# Side-chain replacements in a minibinder against a Mucilaginibacter DUF4251 protein

The binder covered a mixed surface of helices, loops and strands on a DUF4251 domain-containing protein from Mucilaginibacter. Aromatic and aliphatic side chains lay there among polar and charged ones. All structures and binding effects described here were computed, and none was measured.

Target sequence: MKKARYLLLFALMFSAAVNAQTAWVAQKLDEQFLVKFPAAPLKEVRNDVDVYTLRQADSVAYSANMVDYFVMAHLDSAALAPIKDDQRFADGLRTGIASKKINYTFGPATIGKWETYTTYNLTGVDNTTKSTLYLQMILVGSRVYSLSCRVPVNVDTKDKDLFFGSAELLKK

Starting binder, 78 residues: MLIKITKKQLKEFIDFLGFILENIDGPNEILQKAYDKMKEKLDKVDDDDDDDDDDDVEVVVDEDGNGFYIFILFVKDD

The predicted pose of the binder on its target:
Amino acid sequence: MKKARYLLLFALMFSAAVNAQTAWVAQKLDEQFLVKFPAAPLKEVRNDVDVYTLRQADSVAYSANMVDYFVMAHLDSAALAPIKDDQRFADGLRTGIASKKINYTFGPATIGKWETYTTYNLTGVDNTTKSTLYLQMILVGSRVYSLSCRVPVNVDTKDKDLFFGSAELLKK
Amino acid sequence: MLIKITKKQLKEFIDFLGFILENIDGPNEILQKAYDKMKEKLDKVDDDDDDDDDDDVEVVVDEDGNGFYIFILFVKDD
């Protein structure tokens, strides 16, 4: 009798644990691109740009947005083609970020690939908190998808890699 | 929005816009106006007593810290 109760309680706890697995939230940045956050992000509109942000209980923070260079500066994909893979373009993006993130020390901007698309990658350390900011910018046509994750000092997380790895270009 | 950047950063942004303008096909009026405006601002700041490229300069930028958005929005708001 008592053993049967314990087996039932154990089975209920096991079932609840399995059913409580949290699915990451897919957030579309536009009609063609999404990234998954570990929980539902907050949407804010800043200077006509939708910015999606999330700060977790461990103080790991995530952000994502899209900027279209054609809308803002009439730079289409053809105009970007001769410059997008030049280190001078990546260096210019670093300067822009560093000018806003004034309390950070950034390493060099690096050029990479995501699928077939050029990426610009930047890592900075907050001079006060020693948190690390990881940025990846993905250029698709004239649109730049900016993803960031800030990891506090002494926090070990796999969620950063899951966040960046969740980026997906949708079929039309 | 108004923030401070260093004179060195202003020079670097001017060089960035110049690089783009030299390497795209044809003119770009939005970027050319931004380039000319930033050159004019640099000339006004201080060419006579060039004591420190770390001096602060006030420019209009976006608060979210995205490099693309900051530069593009700055250009568009002129």
């Amino acid at each position: 009798m008592k053993k049967a109760r314990y087996l039932l309680l154990f089975a209920l706890m096991f079932s609840a644990a399995v059913n409580a697995q949290t699915a990451w939230v897919a957030q579309k940045l536009d009609e063609q691109f999404l990234v998954k956050f570990p929980a539902a992000p907050l949407k804010e509109v800043r200077n006509d740009v939708d910015v999606y942000t999330l700060r977790q209980a461990d103080s790991v923070a995530y952000s994502a947005n899209m900027v279209d260079y054609f809308v803002m500066a009439h730079l289409d994909s053809a105009a970007l083609a001769p410059i997008k893979d030049d280190q001078r373009f990546a260096d210019g993006l670093r300067t822009g970020i560093a000018s806003k993130k004034i309390n950070y020390t950034f390493g060099p901007a690096t050029i990479g690939k995501w699928e077939t698309y050029t990426t610009y990658n930047l890592t900075g350390v907050d001079n006060t908190t020693k948190s690390t900011l990881y940025l990846q910018m993905i250029l698709v046509g004239s649109r730049v998808y900016s993803l960031s994750c800030r990891v506090p000092v002494n926090v070990d997380t796999k969620d950063k890699d899951l966040f960046f790895g969740s980026a997906e270009l949708l079929k039309k | 929005m108004l923030i401070k950047i260093t004179k060195k950063q202003l020079k670097e942004f001017i060089d960035f816009l110049g690089f783009i303008l030299e390497n795209i096909d044809g003119p770009n009026e939005i970027l050319q106006k931004a380039y000319d405006k930033m050159k004019e601002k640099l000339d006004k700041v201080d060419d006579d007593d060039d004591d420190d490229d770390d001096d602060d300069v006030e420019v209009v930028v976006d608060e979210d810290g995205n490099g693309f958005y900051i530069f593009i929005l700055f250009v568009k708001d002129d």

Each trial made several replacements in the working design, the best binder up to that point, and was judged against it.

## Trial 1: isoleucine 30 to leucine, tyrosine 35 to leucine, isoleucine 70 to tyrosine

The binder's Ile30 rested on target Ala73 and His74, while Tyr35 and Ile70 had no lasting contact. The predicted effect on binding was negligible, and the starting binder remained the working design. In a shifted pose, Tyr70 reached target Met72, Leu30 kept only Ala73, and Leu35 stayed unengaged. Gains and losses may have cancelled.

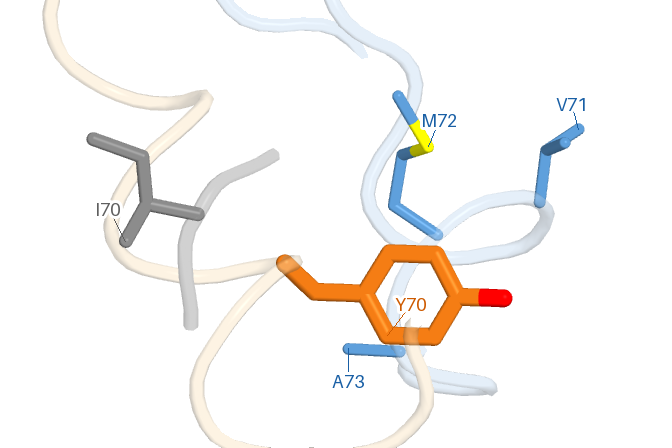
Isoleucine 70 to tyrosine near target Val71, Met72 and Ala73, with the old side chain gray, the new one orange and the target's residues blue. In every panel, a dashed line is a polar contact in that particular model; the text counts only contacts that most of the models share.

## Trial 2: phenylalanine 16 to histidine, leucine 31 to phenylalanine, asparagine 66 to arginine, leucine 73 to tyrosine

Phe16 lay against target Phe89 and Gly92, Leu31 against Ala73 and Leu75, and Leu73 against Asn47; Asn66 was unengaged. The modelled complex seemed far more loosely bound, and the variant was dropped. No reliable pose emerged. Polar histidine may have suited the nonpolar patch poorly, although the larger residues could also have interfered.

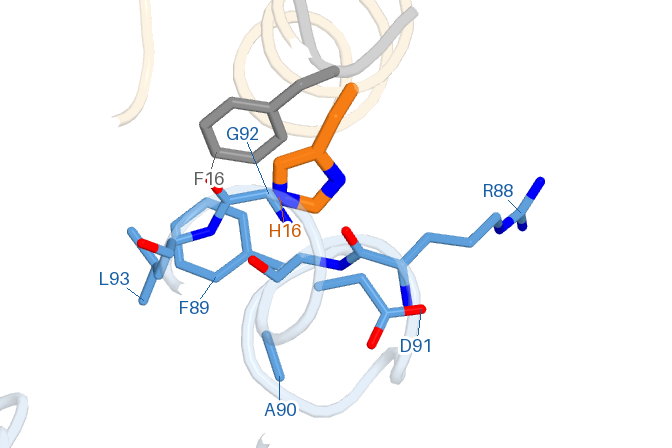
Phenylalanine 16 to histidine, laid onto the earlier pose near target Phe89, Gly92 and Leu93.

## Trial 3: glycine 18 to alanine, isoleucine 70 to tyrosine, leucine 73 to glutamine

Of these binder residues, only Leu73 had a steady partner, target Asn47. The model expected binding to rise, and this became the working design. Gln73 lay against target Val49 and Met72, and Tyr70 also met Met72. Ala18 made no lasting contact but may have steadied the first helix, as alanine often does relative to glycine. The credit could not be divided.

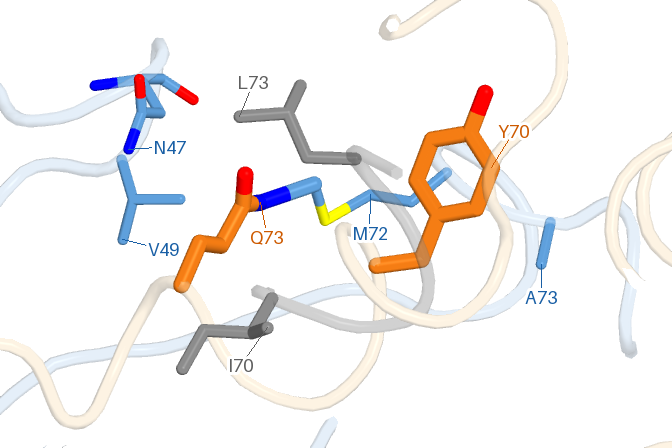
Leucine 73 to glutamine and isoleucine 70 to tyrosine near target Asn47, Val49 and Met72.

## Trial 4: phenylalanine 16 to tyrosine, asparagine 23 to glutamine, leucine 31 to methionine, tyrosine 69 to lysine

Phe16 and Leu31 held their nonpolar patches, Asn23 grazed target Pro82 and Ile83, and the binder's Tyr69 hydrogen-bonded to target Asn47. The replacements made for a much worse predicted binder, which was set aside. Its placement was uncertain, leaving no contacts to explain the loss. As in trial 2, positions 16 and 31 had changed together.

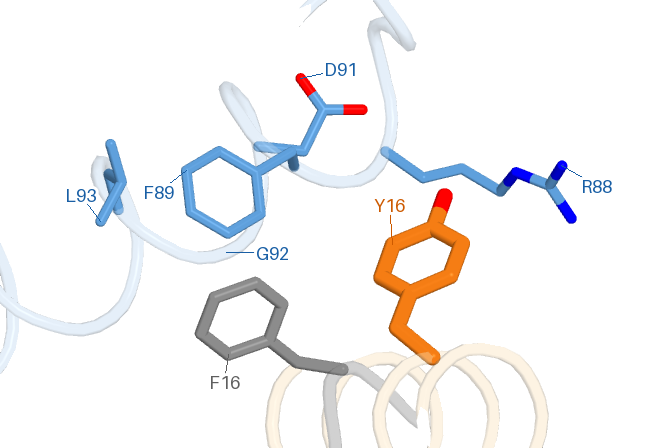
Phenylalanine 16 to tyrosine, laid onto the earlier pose near target Phe89, Gly92 and Leu93.

## Trial 5: phenylalanine 16 to lysine, isoleucine 30 to leucine, glutamine 73 to aspartate

Phe16 touched target Phe89 and Gly92, Ile30 touched Ala73, and Gln73 touched Val49 and Met72. Predicted binding fell sharply, and the working design stood. The model found no dependable pose. Introducing charges where the binder had met nonpolar groups was a plausible cause, since charged side chains give up water reluctantly.

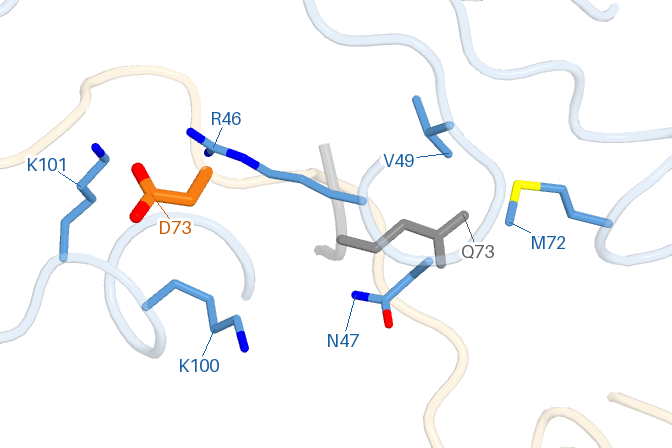
Glutamine 73 to aspartate, laid onto the earlier pose near target Asn47, Val49 and Met72.

## Trial 6: glycine 26 to glutamine, phenylalanine 68 to valine, phenylalanine 74 to glutamine, lysine 76 to leucine

Gly26 and Phe68 had no regular partners, Phe74 brushed target Asn65, and the backbone of Lys76 bonded to target Arg46. The computed effect on binding was favorable, and all four replacements were carried forward.

Gln74 hydrogen-bonded to target Tyr69 and lay against Ile97, while Val68 formed a backbone-to-backbone bond with Met72. Leu76 kept the Arg46 bond, and Gln26 stayed free. The binder's Gln73 now bonded to target Ser99 and rested on Lys100. These polar links probably outweighed the contacts lost elsewhere.

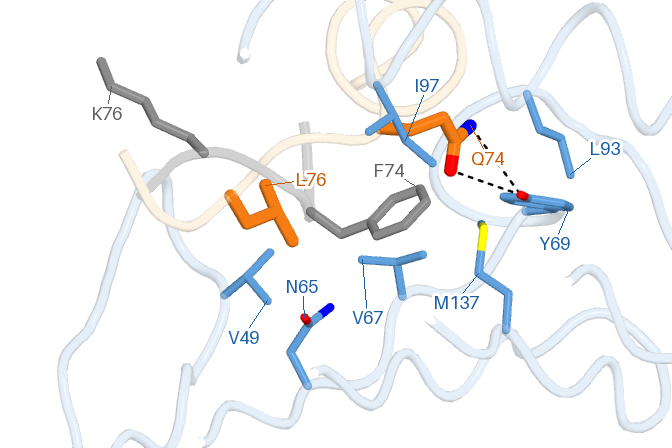
Phenylalanine 74 to glutamine and lysine 76 to leucine near target Asn65, Tyr69 and Ile97.

## Trial 7: phenylalanine 13 to asparagine, asparagine 66 to glutamate, tyrosine 69 to phenylalanine, valine 75 to glycine

Phe13 covered target Thr95, Gly96 and Ser99. The binder's Asn66 and Tyr69 made only glancing contacts, and Val75 no steady one. The modelled complex seemed more loosely bound and was not kept. Asn13 bonded to Ser99, but the pose moved and binder Glu12 lost its bond to Thr95. A small amide perhaps could not replace the ring's broad coverage.

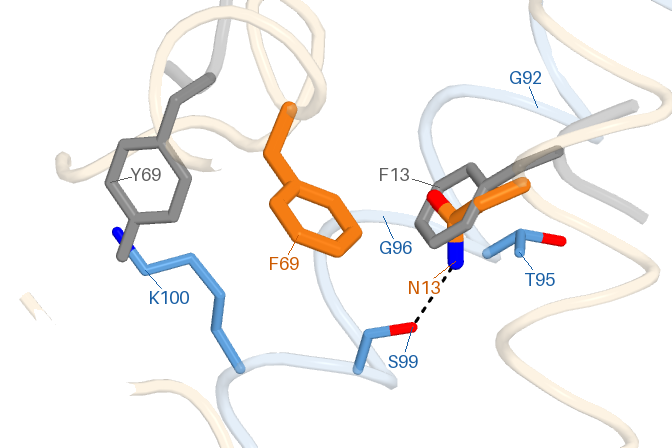
Phenylalanine 13 to asparagine and tyrosine 69 to phenylalanine near target Thr95, Gly96, Ser99 and Lys100.

## Trial 8: glutamate 12 to serine, phenylalanine 16 to tyrosine, glutamine 73 to serine

Glu12 and Gln73 hydrogen-bonded to target Thr95 and Ser99 respectively, and Phe16 sat on Phe89 and Gly92. The model expected binding to fall steeply, so the working design stayed. Both serines lost the bonds, probably for lack of reach. Tyr16 kept the ring's contacts, so its share of the loss was unclear.

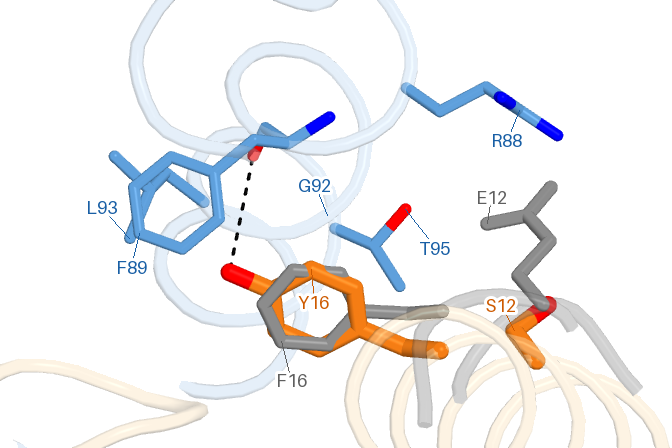
Phenylalanine 16 to tyrosine and glutamate 12 to serine near target Phe89, Gly92 and Thr95.

## Trial 9: isoleucine 20 to serine, glycine 67 to alanine, glutamine 73 to glycine, valine 75 to leucine

Ile20 met target Ile83 and Phe89, Gly67 skimmed Met72, Gln73 bonded to Ser99, and Val75 was unengaged. The result was a far worse predicted binder and was discarded. In a shifted pose, Ser20 lost Phe89 and Gly73 lost the bond. Leu75 gained target Arg46, Val49, Val51 and Asn65, apparently too little to compensate.

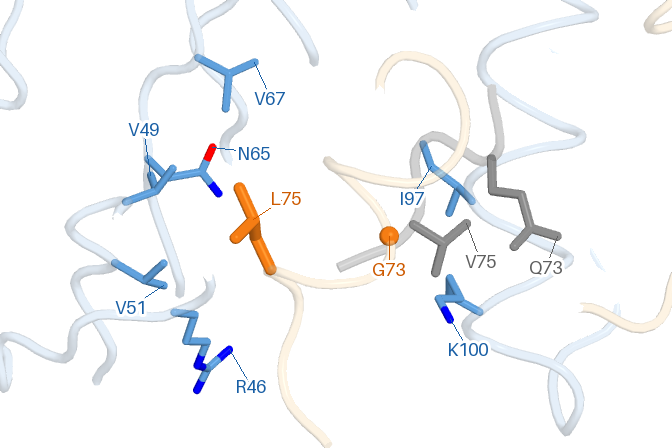
Valine 75 to leucine and glutamine 73 to glycine near target Arg46, Val49, Asn65 and Lys100.

## Trial 10: lysine 4 to tyrosine, phenylalanine 13 to tyrosine, tyrosine 69 to tryptophan, tyrosine 70 to tryptophan

The binder's Lys4 and Tyr69 were at the fringe of the interface, Phe13 covered target Thr95, Gly96 and Ser99, and Tyr70 met Asn47 and Met72. Predicted binding declined, and the variant was dropped. Tyr13 kept only Thr95, neither tryptophan found a steady partner, and binder Phe71 lost target Ala73 and Leu75. The larger rings seemed to fit less well.

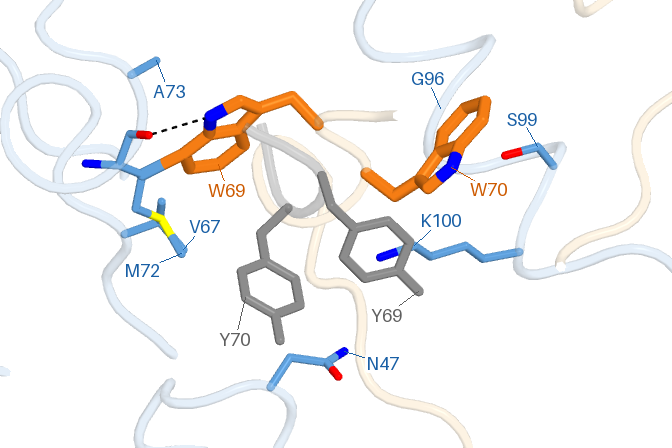
Tyrosines 70 and 69 to tryptophan near target Asn47, Met72 and Lys100.

## Trial 11: isoleucine 20 to phenylalanine, isoleucine 30 to valine, aspartate 77 to phenylalanine

Ile20 touched target Ile83 and Phe89, Ile30 touched Ala73, and Asp77 held Lys101 by a salt bridge and a backbone bond. The computed effect was strongly unfavorable, and nothing was retained. Phe20 added target Leu75 and Leu80, and Val30 kept Ala73. Phe77 rested on Arg46 but lost both links to Lys101. The missing charge pair, or crowding at position 20, may have been responsible.

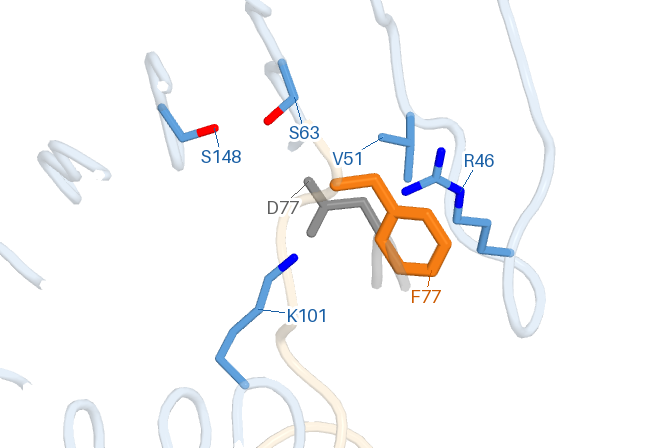
Aspartate 77 to phenylalanine near target Arg46 and Lys101.

## Trial 12: glutamine 9 to leucine, isoleucine 20 to tryptophan, isoleucine 24 to leucine, phenylalanine 71 to methionine

Gln9 lay on target Thr95 and Ser99, Ile20 on Ile83 and Phe89, and Ile24 on Ala79. Phe71 nestled among target Tyr69, Ala73, Leu75 and Phe89. The modelled complex seemed much more loosely bound and was rejected. No trustworthy pose was found. Bulky tryptophan and flexible methionine may both have disturbed the packing around Phe89.

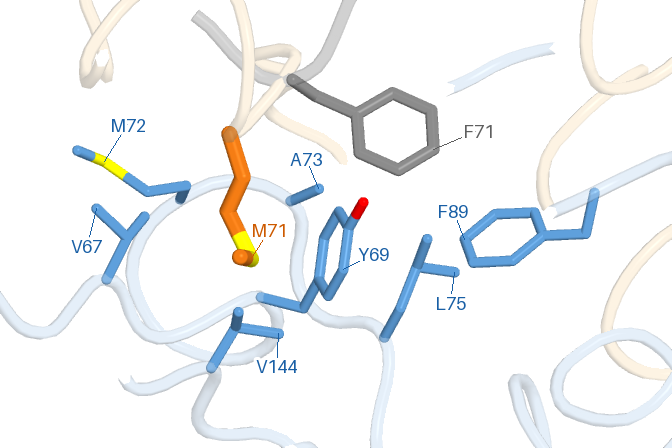
Phenylalanine 71 to methionine near target Tyr69, Ala73, Leu75 and Phe89.

## Trial 13: asparagine 66 to glutamate, glutamine 73 to glutamate, glutamine 74 to glycine

Asn66 grazed target Val71 and Met72, while Gln73 and Gln74 bonded to target Ser99 and Tyr69. The model expected binding to fall, and the working design stood. Glu73 traded its bond for a salt bridge with target Lys100, and Glu66 and Gly74 had no steady contacts. The new charge pair apparently did not repay the loss of both amides.

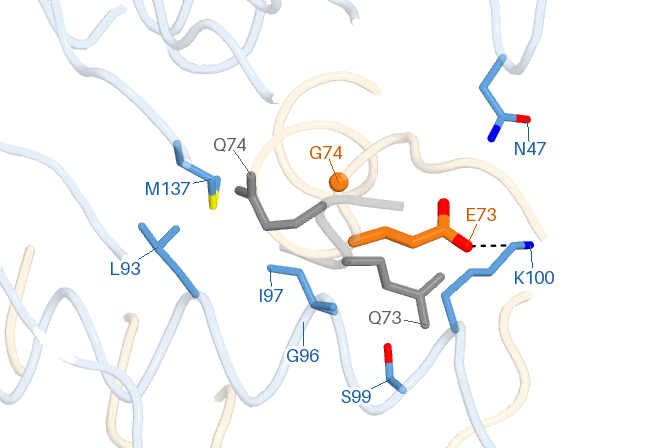
Glutamine 73 to glutamate and glutamine 74 to glycine near target Ile97, Ser99 and Lys100.

## Trial 14: glutamate 12 to alanine, isoleucine 20 to valine, valine 75 to glutamine

Glu12 bonded to target Thr95, Ile20 spanned Ile83 and Phe89, and Val75 had no regular partner. The replacements made for a worse predicted binder, which was not kept. Gln75 reached target Arg46, but Ala12 only skimmed Thr95 and Val20 lost Phe89. Like serine earlier, valine was probably too small for position 20.

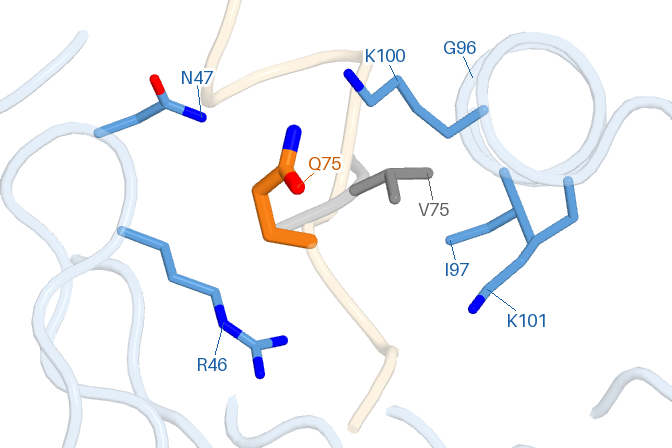
Valine 75 to glutamine near target Arg46 and Asn47.

## Trial 15: isoleucine 30 to leucine, valine 60 to glutamate, glycine 65 to leucine

Ile30 touched target Ala73, and Val60 and Gly65 had no lasting contact. Predicted binding improved, and this became the working design. Leu30 covered both Ala73 and His74. Binder Ile20, Phe71 and Gln74 gained target Leu75, Met72 and Met137 respectively, although Glu12 lost its bond to Thr95. Glu60 and Leu65 stayed unengaged but may have acted through the fold. Leucine 30 had accompanied no gain in trials 1 and 5, so it could not be credited alone.

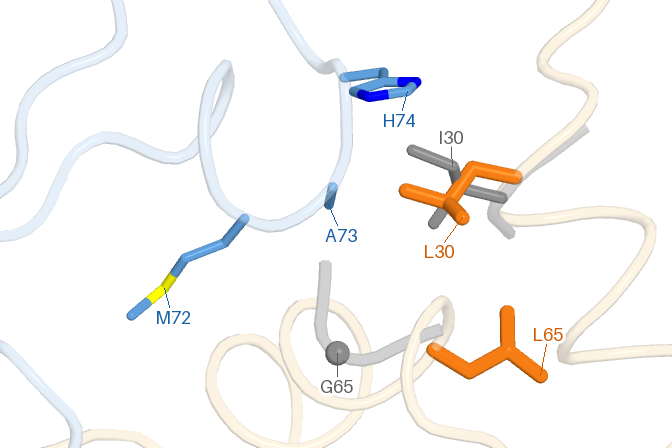
Isoleucine 30 to leucine and glycine 65 to leucine, shown with target Met72, Ala73 and His74.

## The final design

The best design combined the replacements of trials 3, 6 and 15. It had a confidently modelled interface and was predicted to bind far better than the starting binder.

Final sequence: MLIKITKKQLKEFIDFLAFILENIDQPNELLQKAYDKMKEKLDKVDDDDDDDDDDDVEVEVDEDLNGVYYFIQQVLDD

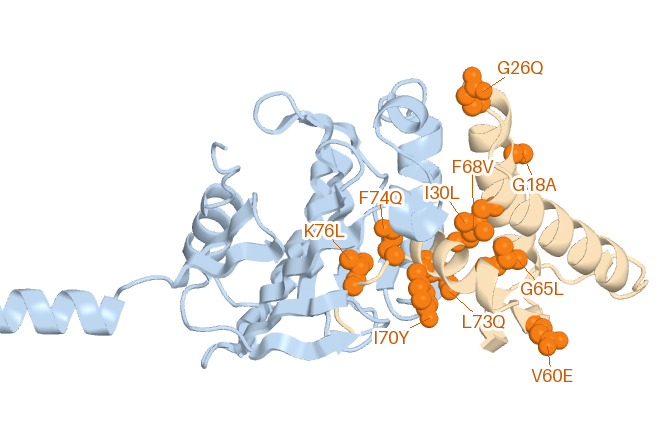
The final complex, with the target pale blue, the binder pale orange and the side chains that differ from the start as orange spheres.

## What the target wanted from a binder

The predictions favored a nonpolar center, with binder Phe16, Phe19, Ile20 and Phe71 gathered around target Phe89. Beside it, binder Phe13 covered target Thr95 and Ser99, leucines 30 and 31 lay on Ala73, and Tyr70 met Asn47 and Met72.

Around this center they favored polar groups with enough reach: binder Gln73 to target Ser99, Gln74 to target Tyr69, and Asn28 to the backbone of Ala73 and His74. Binder Asp77 ended in a salt bridge with target Arg46 and a backbone bond to Lys101, despite the like charge of Glu44 nearby.

The predictions disfavored variants that put more polar residues at binder positions 13 or 16, shrank or enlarged Ile20, shortened Glu12, replaced either glutamine at 73 and 74, removed the charge at 77, or introduced tryptophan. Because replacements always came in groups, these were patterns and not isolated effects.